# Design review: a helical minibinder for an enterococcal immunoglobulin-like domain

The starting design is a 92-residue helical minibinder that lies against an immunoglobulin-like domain-containing protein from an unclassified Enterococcus. All structures and outcomes here are model predictions, and none has been checked by experiment.

Target sequence: MNIFKNQQRPKPPQLEIQINDYNVSNDQQISGFYTGGVLEQAKLIVNSAVLSTGGDFDNGNFTYWVGVNVLTTSDTVQLEFYSGGSLVTTKEVNITED

Starting design: QQQEQEQAQEQEAQQEQDQLEQLLERGQADIMQIKRLLKNLKSQLKHLQNQEQKSPGTPRKREQRKQQIKYLKAKIKALEKLMKALEKQRQQ

Predicted starting complex, target first:
């Protein structure tokens, strides 16, 4: 059968997470999206220490509220992502400024 | 019996405070890192309180938000006590 419209790509077996740049001048929350898995919680890691726990995960989109004047461009910022209480992955957050 | 519930709540708050003090000692953390944590937690609390007022959500989401607000209030209070103690110690 040679029907081009019915081609299906195999879905990747792994979770993919994309985190939008966080602009310390303009943003109050980290945001992004995820596919290929279920995420329920995150931890905000600043300079290798857990700052807080939270995150809102809805339908493949997530946000993490940070607030004004919490992060700087000299910080190393990561989010740990959790499913079912277990750490799934850790991703770096790219920090920008105007 | 009410005393047992109050003692359990105090023990949890004390354990959180002890964990934060140990992190400060181990990681060379300083007062500025606690200020950053407080700033973040207070902003999260304000954000959740605004959501509660504007957009109540499902009953499950509303209950989760109320529990988080209660947790944040208690944690902020414990951290403010720690900050005052550390600032007093540093001024010696």
């Amino acid at each position: 059968m040679n029907i081009f419209k019915n081609q299906q790509r195999p879905k990747p077996p792994q979770l993919e997470i994309q985190i939008n740049d966080y602009n310390v001048s303009n943003d109050q929350q980290i945001s992004g999206f995820y596919t290929g898995g279920v995420l329920e919680q995150a931890k905000l890691i600043v300079n290798s220490a857990v700052l807080s726990t939270g995150g809102d995960f809805d339908n493949g989109n997530f946000t993490y509220w940070v607030g004004v004047n919490v992060l700087t461009t000299s910080d190393t910022v990561q989010l740990e992502f959790y499913s079912g209480g277990s750490l799934v992955t850790t991703k770096e957050v790219n920090i920008t400024e105007d | 019996q009410q005393q047992e519930q109050e003692q359990a709540q105090e023990q949890e708050a004390q354990q959180e405070q002890d964990q934060l003090e140990q992190l400060l000692e181990r990681g060379q953390a300083d007062i500025m890192q606690i200020k950053r944590l407080l700033k973040n937690l207070k902003s999260q609390l304000k954000h959740l309180q605004n959501q509660e007022q504007k957009s109540p959500g499902t009953p499950r989401k509303r209950e989760q938000r109320k529990q988080q607000i209660k947790y944040l209030k208690a944690k902020i209070k414990a951290l403010e006590k720690l900050m005052k103690a550390l600032e007093k110690q540093r001024q010696q």

The binder's second helix makes most of the initial contact, spanning target strands and the loop beside them. At one end, binder R36 and L37 rest on target L51, and R36 also forms a salt bridge with target D75. In the middle, binder K39 and N40 hydrogen-bond to the loop backbone, with N40 also bonding to target S52. Farther along, binder S43, Q44 and H47 gather around target W65. From the third helix, binder K61 pairs with target D56.

Each variant is made from the working design, meaning the best one so far, and compared with it.

## 1. K39E

Introduce K39E and what you get is no real shift in predicted binding. Binder K39, on the second helix, hydrogen-bonds to the backbone of target N69 and lies against V70. The shorter, oppositely charged glutamate only grazes target V66 and V70. The bond from binder Q44 to the target W65 backbone also disappears, as does the salt bridge between binder K61 and target D56. These losses cost surprisingly little, which suggests that lysine is not essential here in this design. The starting design stays in place.

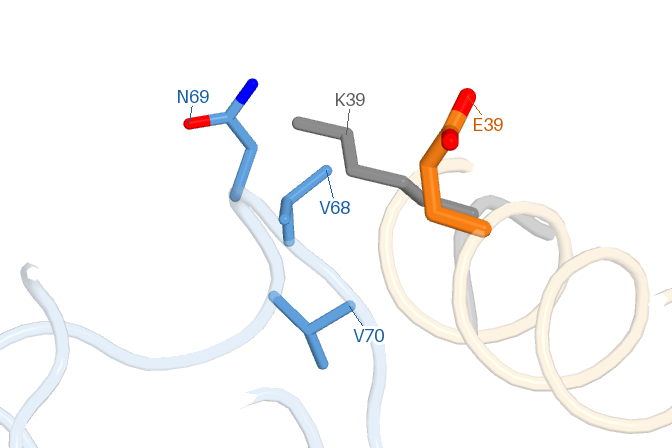
K39E beside target V68, N69 and V70, with the old side chain gray, the new one orange and target residues blue. Here and below, any dashes link polar atoms that lie close in one sampled model; the text goes by what most predictions agree on, which may be fewer bonds.

## 2. H47I

From what the model says, H47I likely diminishes binding. Binder H47 sits toward the far end of the second helix, against target W65. With isoleucine, the model cannot place the binder reliably, so there are no new contacts to read. A flat histidine ring may suit the tryptophan's indole better than a branched aliphatic group does. H47 is retained.

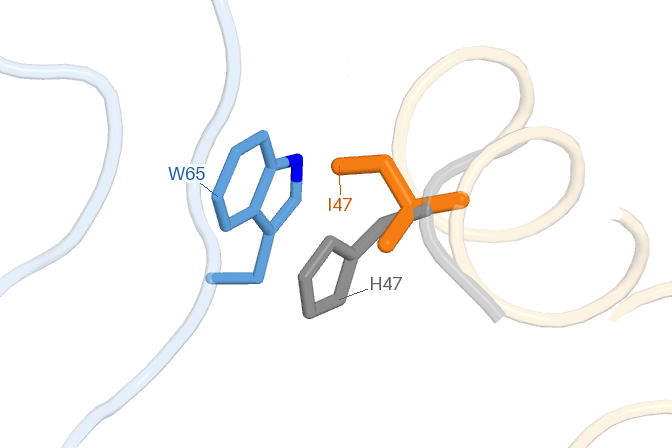
H47I near target W65, with the variant overlaid on the earlier pose.

## 3. K75R

The computed verdict on K75R is greatly improved binding. Binder K75, on the third helix, has no lasting contact with the target, and arginine only brushes target L51. Elsewhere, E16 on the binder's first helix gains a hydrogen bond to target T53, while binder Q44 loses its bond to the W65 backbone.

Such modest changes do not fully explain so large a gain. Arginine keeps the positive charge while adding reach and hydrogen-bond donors, which may help the binder settle against this strand. K75R enters the working design.

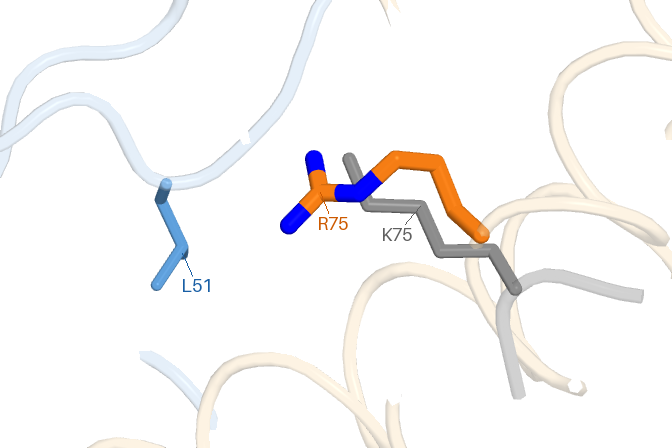
K75R next to target L51.

## 4. R36M and K39H

With R36M and K39H, the predicted affinity of the binder for the target falls sharply. Both positions lie on the second helix and face the target loop. Binder R36 covers target L51, bonds to the V70 backbone and pairs with D75, while binder K39 bonds to the N69 backbone and leans on N69 and V70.

The variant has no dependable pose. Methionine can supply neither arginine's charge nor its hydrogen bonds, and histidine lacks lysine's reach. The earlier tolerance of K39E makes R36M the likelier cause, although this pair cannot establish that. Neither replacement is kept.

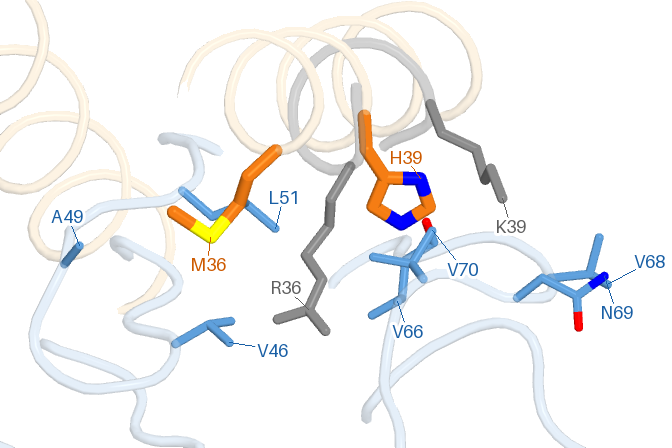
R36M and K39H overlaid on the earlier pose, near target residues including L51, N69 and V70.

## 5. L23H and Q44H

Introduce L23H and Q44H, and the result is a steep decline in predicted binding. On the first helix, binder L23 has a glancing contact with target A49 that histidine does not maintain. On the second, H44 still lies against target W65 but loses glutamine's hydrogen bond to S52.

The neighboring contacts shift too. Binder R36 gains packing with target V46 and V70, and binder S43 with W65. However, binder K39 leaves target V70, binder N40 loses its bond to S52, and the backbone of binder S43 loses its bond to W65. A rigid ring at position 44 may disturb this network, or a polar residue at 23 may upset the helix packing. The two effects cannot be separated, and both replacements are dropped.

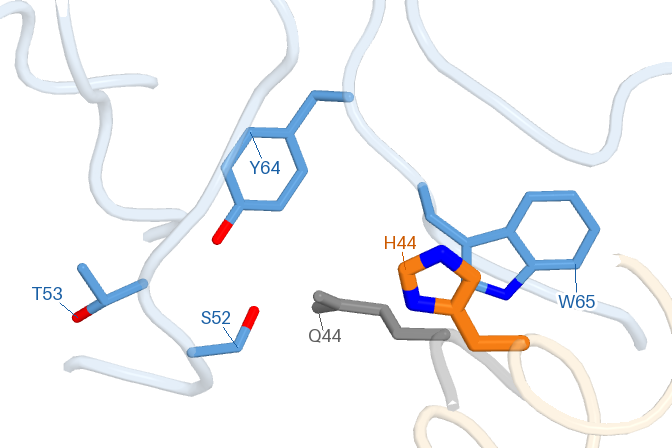
Q44H among target S52, T53, Y64 and W65.

## 6. E4Q

From what the model says, E4Q likely has little or no effect on binding. Position 4 is near the start of the binder's first helix, where neither glutamate nor glutamine holds any contact with the target. Removing a charge away from the interface seems to matter little, and the working design keeps E4.

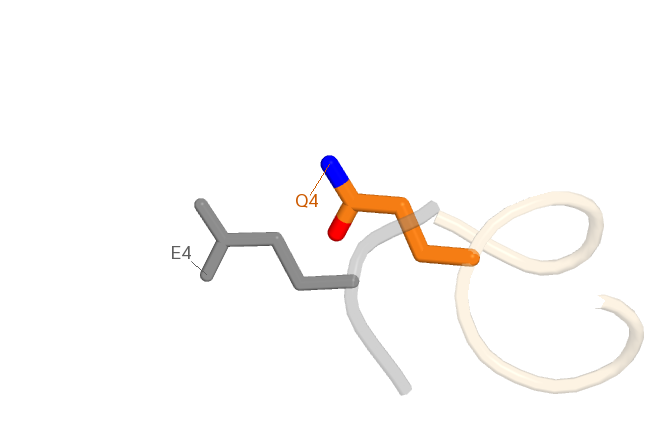
E4Q with the old binder overlaid on the new pose and no target residue close enough to draw.

## 7. R75M

The model's verdict on R75M is much reduced binding. Binder R75 touches target L51 only lightly, yet with methionine no convincing pose emerges. Methionine is long and flexible and could in principle pack against a leucine, so a simple hydrophobic contact is probably not what arginine provides. Its charge or hydrogen-bonding ability seems more relevant, particularly as the binder also found a pose with lysine here. R75 stays.

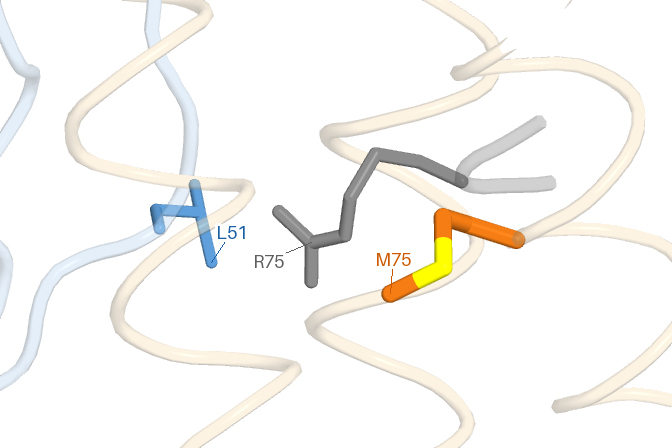
R75M near target L51, with the variant superimposed on the earlier pose.

## 8. E16S

With E16S, the modelled affinity falls. Binder E16 reaches from the first helix to hydrogen-bond with target T53, whereas serine makes no steady contact and is probably too short to span the gap. On the third helix, binder K61 stops packing against target D58, and binder Y71 against T53. Binder Q44 regains its bond to the W65 backbone, but that evidently does not compensate. E16 is kept.

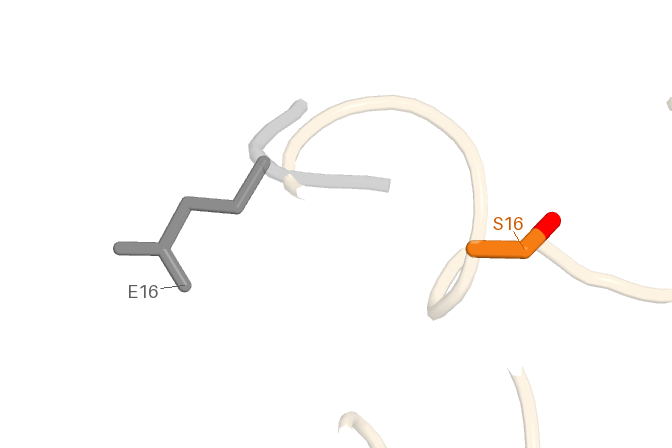
E16S with the old binder superimposed on the new pose and no target residue within drawing range.

## 9. K61R and Y71Q

Introduce K61R together with Y71Q and you get a large decline in expected binding. Both are on the third helix. Binder K61 pairs with target D56, bonds to the F57 backbone and lies against D58. Binder Y71 rests on target T53 and bonds to its backbone.

The model gives the variant no trustworthy placement. Arginine preserves the charge at 61 but changes its geometry, while glutamine gives up tyrosine's ring and some of its reach. Either could be responsible, and neither is carried forward.

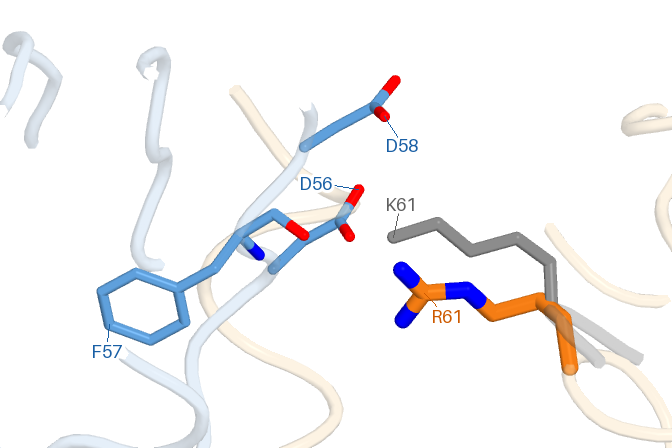
K61R beside target D56, F57 and D58, with the variant laid over the earlier pose.

## 10. Q33L

From what the model says, Q33L likely enhances binding. Binder Q33, a turn before R36 on the second helix, makes no consistent target contact. Leucine packs against target A49, whose small methyl group is a natural partner for a nonpolar side chain. Binder N40 loses its packing against target L51, but the added hydrophobic contact appears to outweigh that. Q33L joins K75R in the working design.

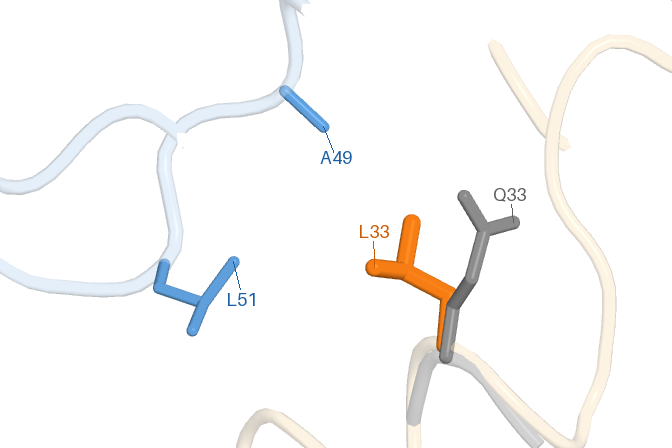
Q33L alongside target A49 and L51.

## 11. E16G and N40Q

The predicted verdict on E16G with N40Q is sharply reduced binding. Glycine removes the bond from binder position 16 to target T53 and may also loosen the first helix. Binder N40, at the center of the interface, bonds to target S52 and the backbones of W65 and V66, and lies against V70. The longer glutamine keeps most of these and adds packing with target L44 and L51, but loses the V66 bond. Binder L23 also settles against target A49.

The extra packing does not rescue the variant. Because E16S was already unfavorable, the loss cannot be assigned to N40Q alone. Both replacements are set aside.

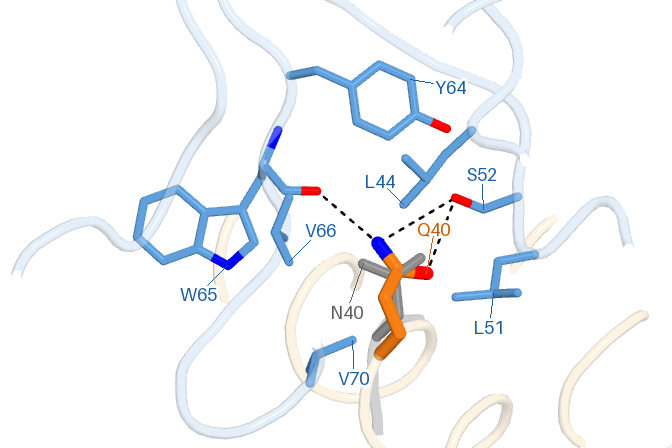
N40Q surrounded by target L44, L51, S52, W65, V66 and V70.

## 12. K39G and N40D

With K39G and N40D, the computed affinity falls a long way. These neighbors on the second helix both hold the target loop, binder K39 at N69 and V70 and binder N40 at V66 and V70. The variant yields no reliable pose.

Glycine removes the lysine side chain and tends to destabilize helices. Aspartate matches asparagine in size but cannot donate hydrogen bonds to backbone carbonyls, and it would put a charge in a sheltered spot. Both explanations are plausible, and the working design is unchanged.

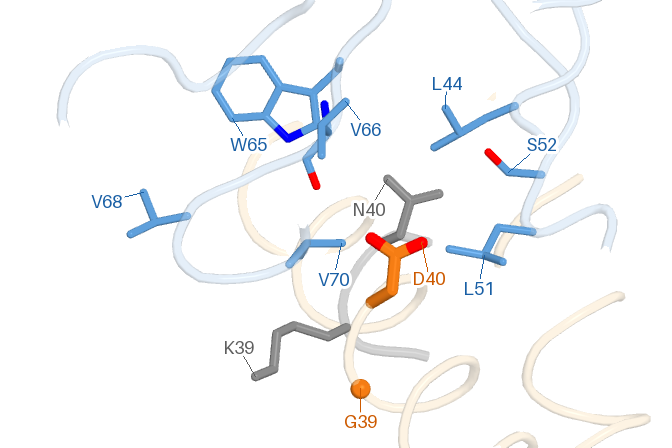
N40D and K39G overlaid on the earlier pose, near target S52, W65, V66, V68 and V70.

## 13. R36F

Introduce R36F and predicted binding declines steeply. Phenylalanine still covers target L51 and also packs against V70, but arginine's bond to the V70 backbone and its salt bridge with target D75 are gone. Binder N40 also loses its bond to the W65 backbone.

This single replacement suggests that nonpolar coverage is not enough at position 36, in line with the earlier variant containing methionine. Arginine offers both an aliphatic stem for the leucine and a charged tip for the polar groups beyond it. R36 remains.

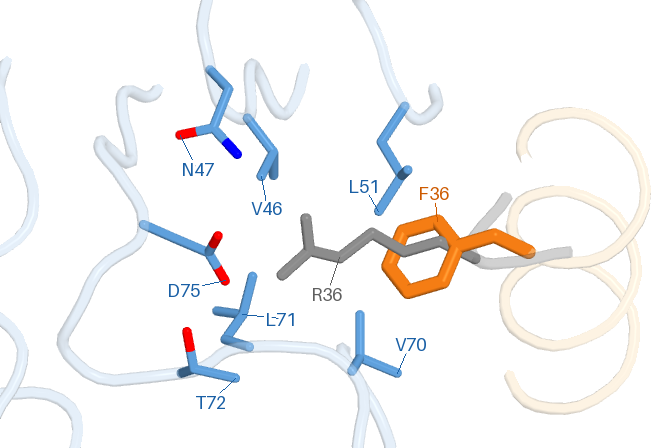
R36F among target residues including L51, V70 and D75.

## 14. L37M and Q44M

From what the model says, L37M with Q44M likely strengthens binding. On the second helix, binder M37 packs against target L51 just as leucine did. Binder M44 gives up glutamine's hydrogen bond to target S52 and instead packs across S52, Y64 and W65. Binder N40 loses its bond to the W65 backbone.

Flexible, nonpolar methionine is a reasonable match for the aromatic surface around position 44, but this variant cannot show which replacement brings the gain. Both enter the working design.

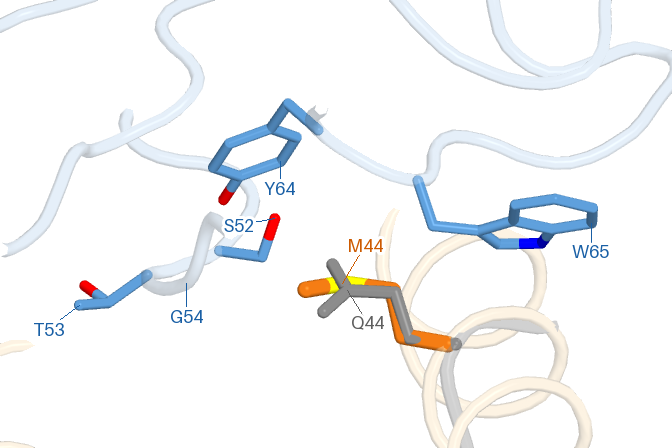
Q44M beside target S52, T53, G54, Y64 and W65.

## 15. M44S

The verdict on M44S is essentially unchanged binding in the model. Serine gives up methionine's broad contact and merely skims target W65. Binder L41 loses its packing against target S52, while binder N40 recovers its bond to the W65 backbone.

The recovered bond may offset the lost packing. Alternatively, L37M may account for much of the previous gain. Either way, position 44 does not appear to need a large hydrophobic side chain. With no clear advantage to serine, M44 stays.

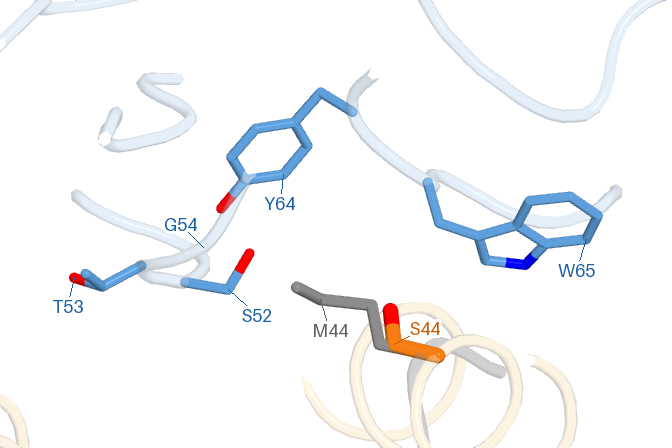
M44S next to target S52, T53, G54, Y64 and W65.

## 16. K39T and R75P

With K39T and R75P, the expected affinity falls. Binder T39 stays against target V70 but loses lysine's contacts with N69. Binder R75 now hydrogen-bonds to the backbone of target L51, whereas proline makes no stable contact and probably distorts the third helix. Binder E16 also loses a salt bridge with target K43 and packing against V50, and binder Q68 loses a bond to the T53 backbone.

Given the earlier results at both positions, R75P is the likelier cause, though it is not isolated here. Neither replacement is adopted.

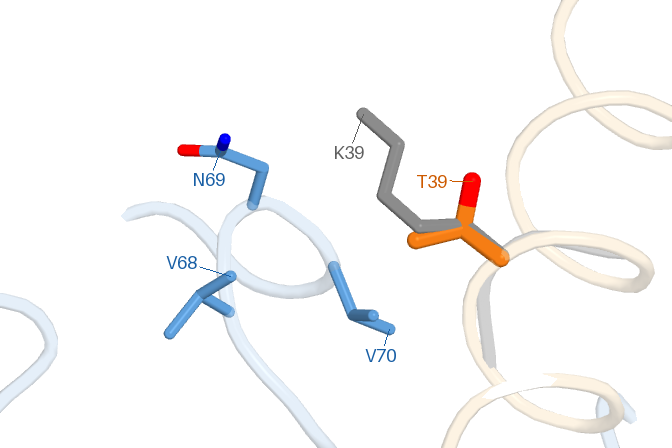
K39T near target V68, N69 and V70.

## The final design

The best design overall comes from variant 14 and carries Q33L, L37M, Q44M and K75R. It is predicted to bind far better than the starting design, and the model is confident of its interface.

Final design: QQQEQEQAQEQEAQQEQDQLEQLLERGQADIMLIKRMLKNLKSMLKHLQNQEQKSPGTPRKREQRKQQIKYLKARIKALEKLMKALEKQRQQ

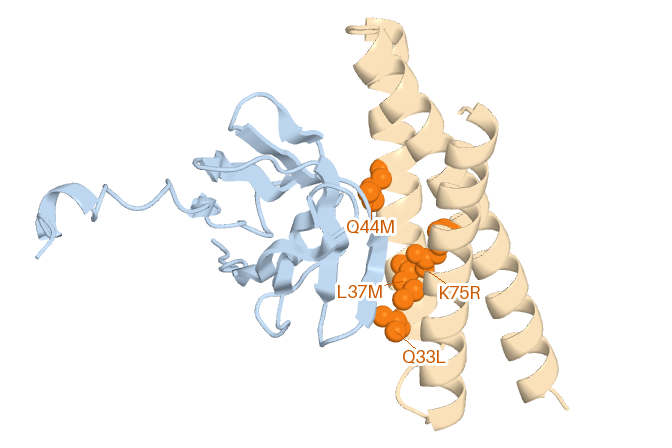
The whole final complex, with the target pale blue, the binder pale orange and the side chains that differ from the start shown as orange spheres.

## What this target wants from a binder

The predictions favor a central helix that combines nonpolar packing with well-placed polar groups. Binder position 36 is best served by arginine, which covers target L51 while engaging the V70 backbone and D75. Leucine at binder position 33 suits target A49, and leucine or methionine at 37 covers L51. Binder N40 bonds to target S52 and the V66 backbone and is worth preserving, although it was only replaced in pairs. Around target W65, the model favors histidine over isoleucine at binder position 47, with S43 supplying hydrogen bonds. Binder position 44 accepts methionine or serine, and 39 tolerated glutamate in the starting design.

The flanking helices add mostly polar contacts. Arginine at binder position 75, which reaches the target L51 backbone, gives the largest predicted gain. Binder E16 engages target K43, V50 and T53, and appears to need its length or charge. In the final model, binder E12 also pairs with target K43, binder K61 pairs with D56, and binder Q68 and Y71 bond to the T53 backbone, but their separate contributions are unknown.

The predictions argue against nonpolar replacements for binder R36 or R75, a short side chain at 16, and isoleucine at 47. Glycine or proline within the helices, aspartate or glutamine at 40, histidine at 23 or 44, and K61R with Y71Q also call for caution, though each appears only in an unfavorable pair.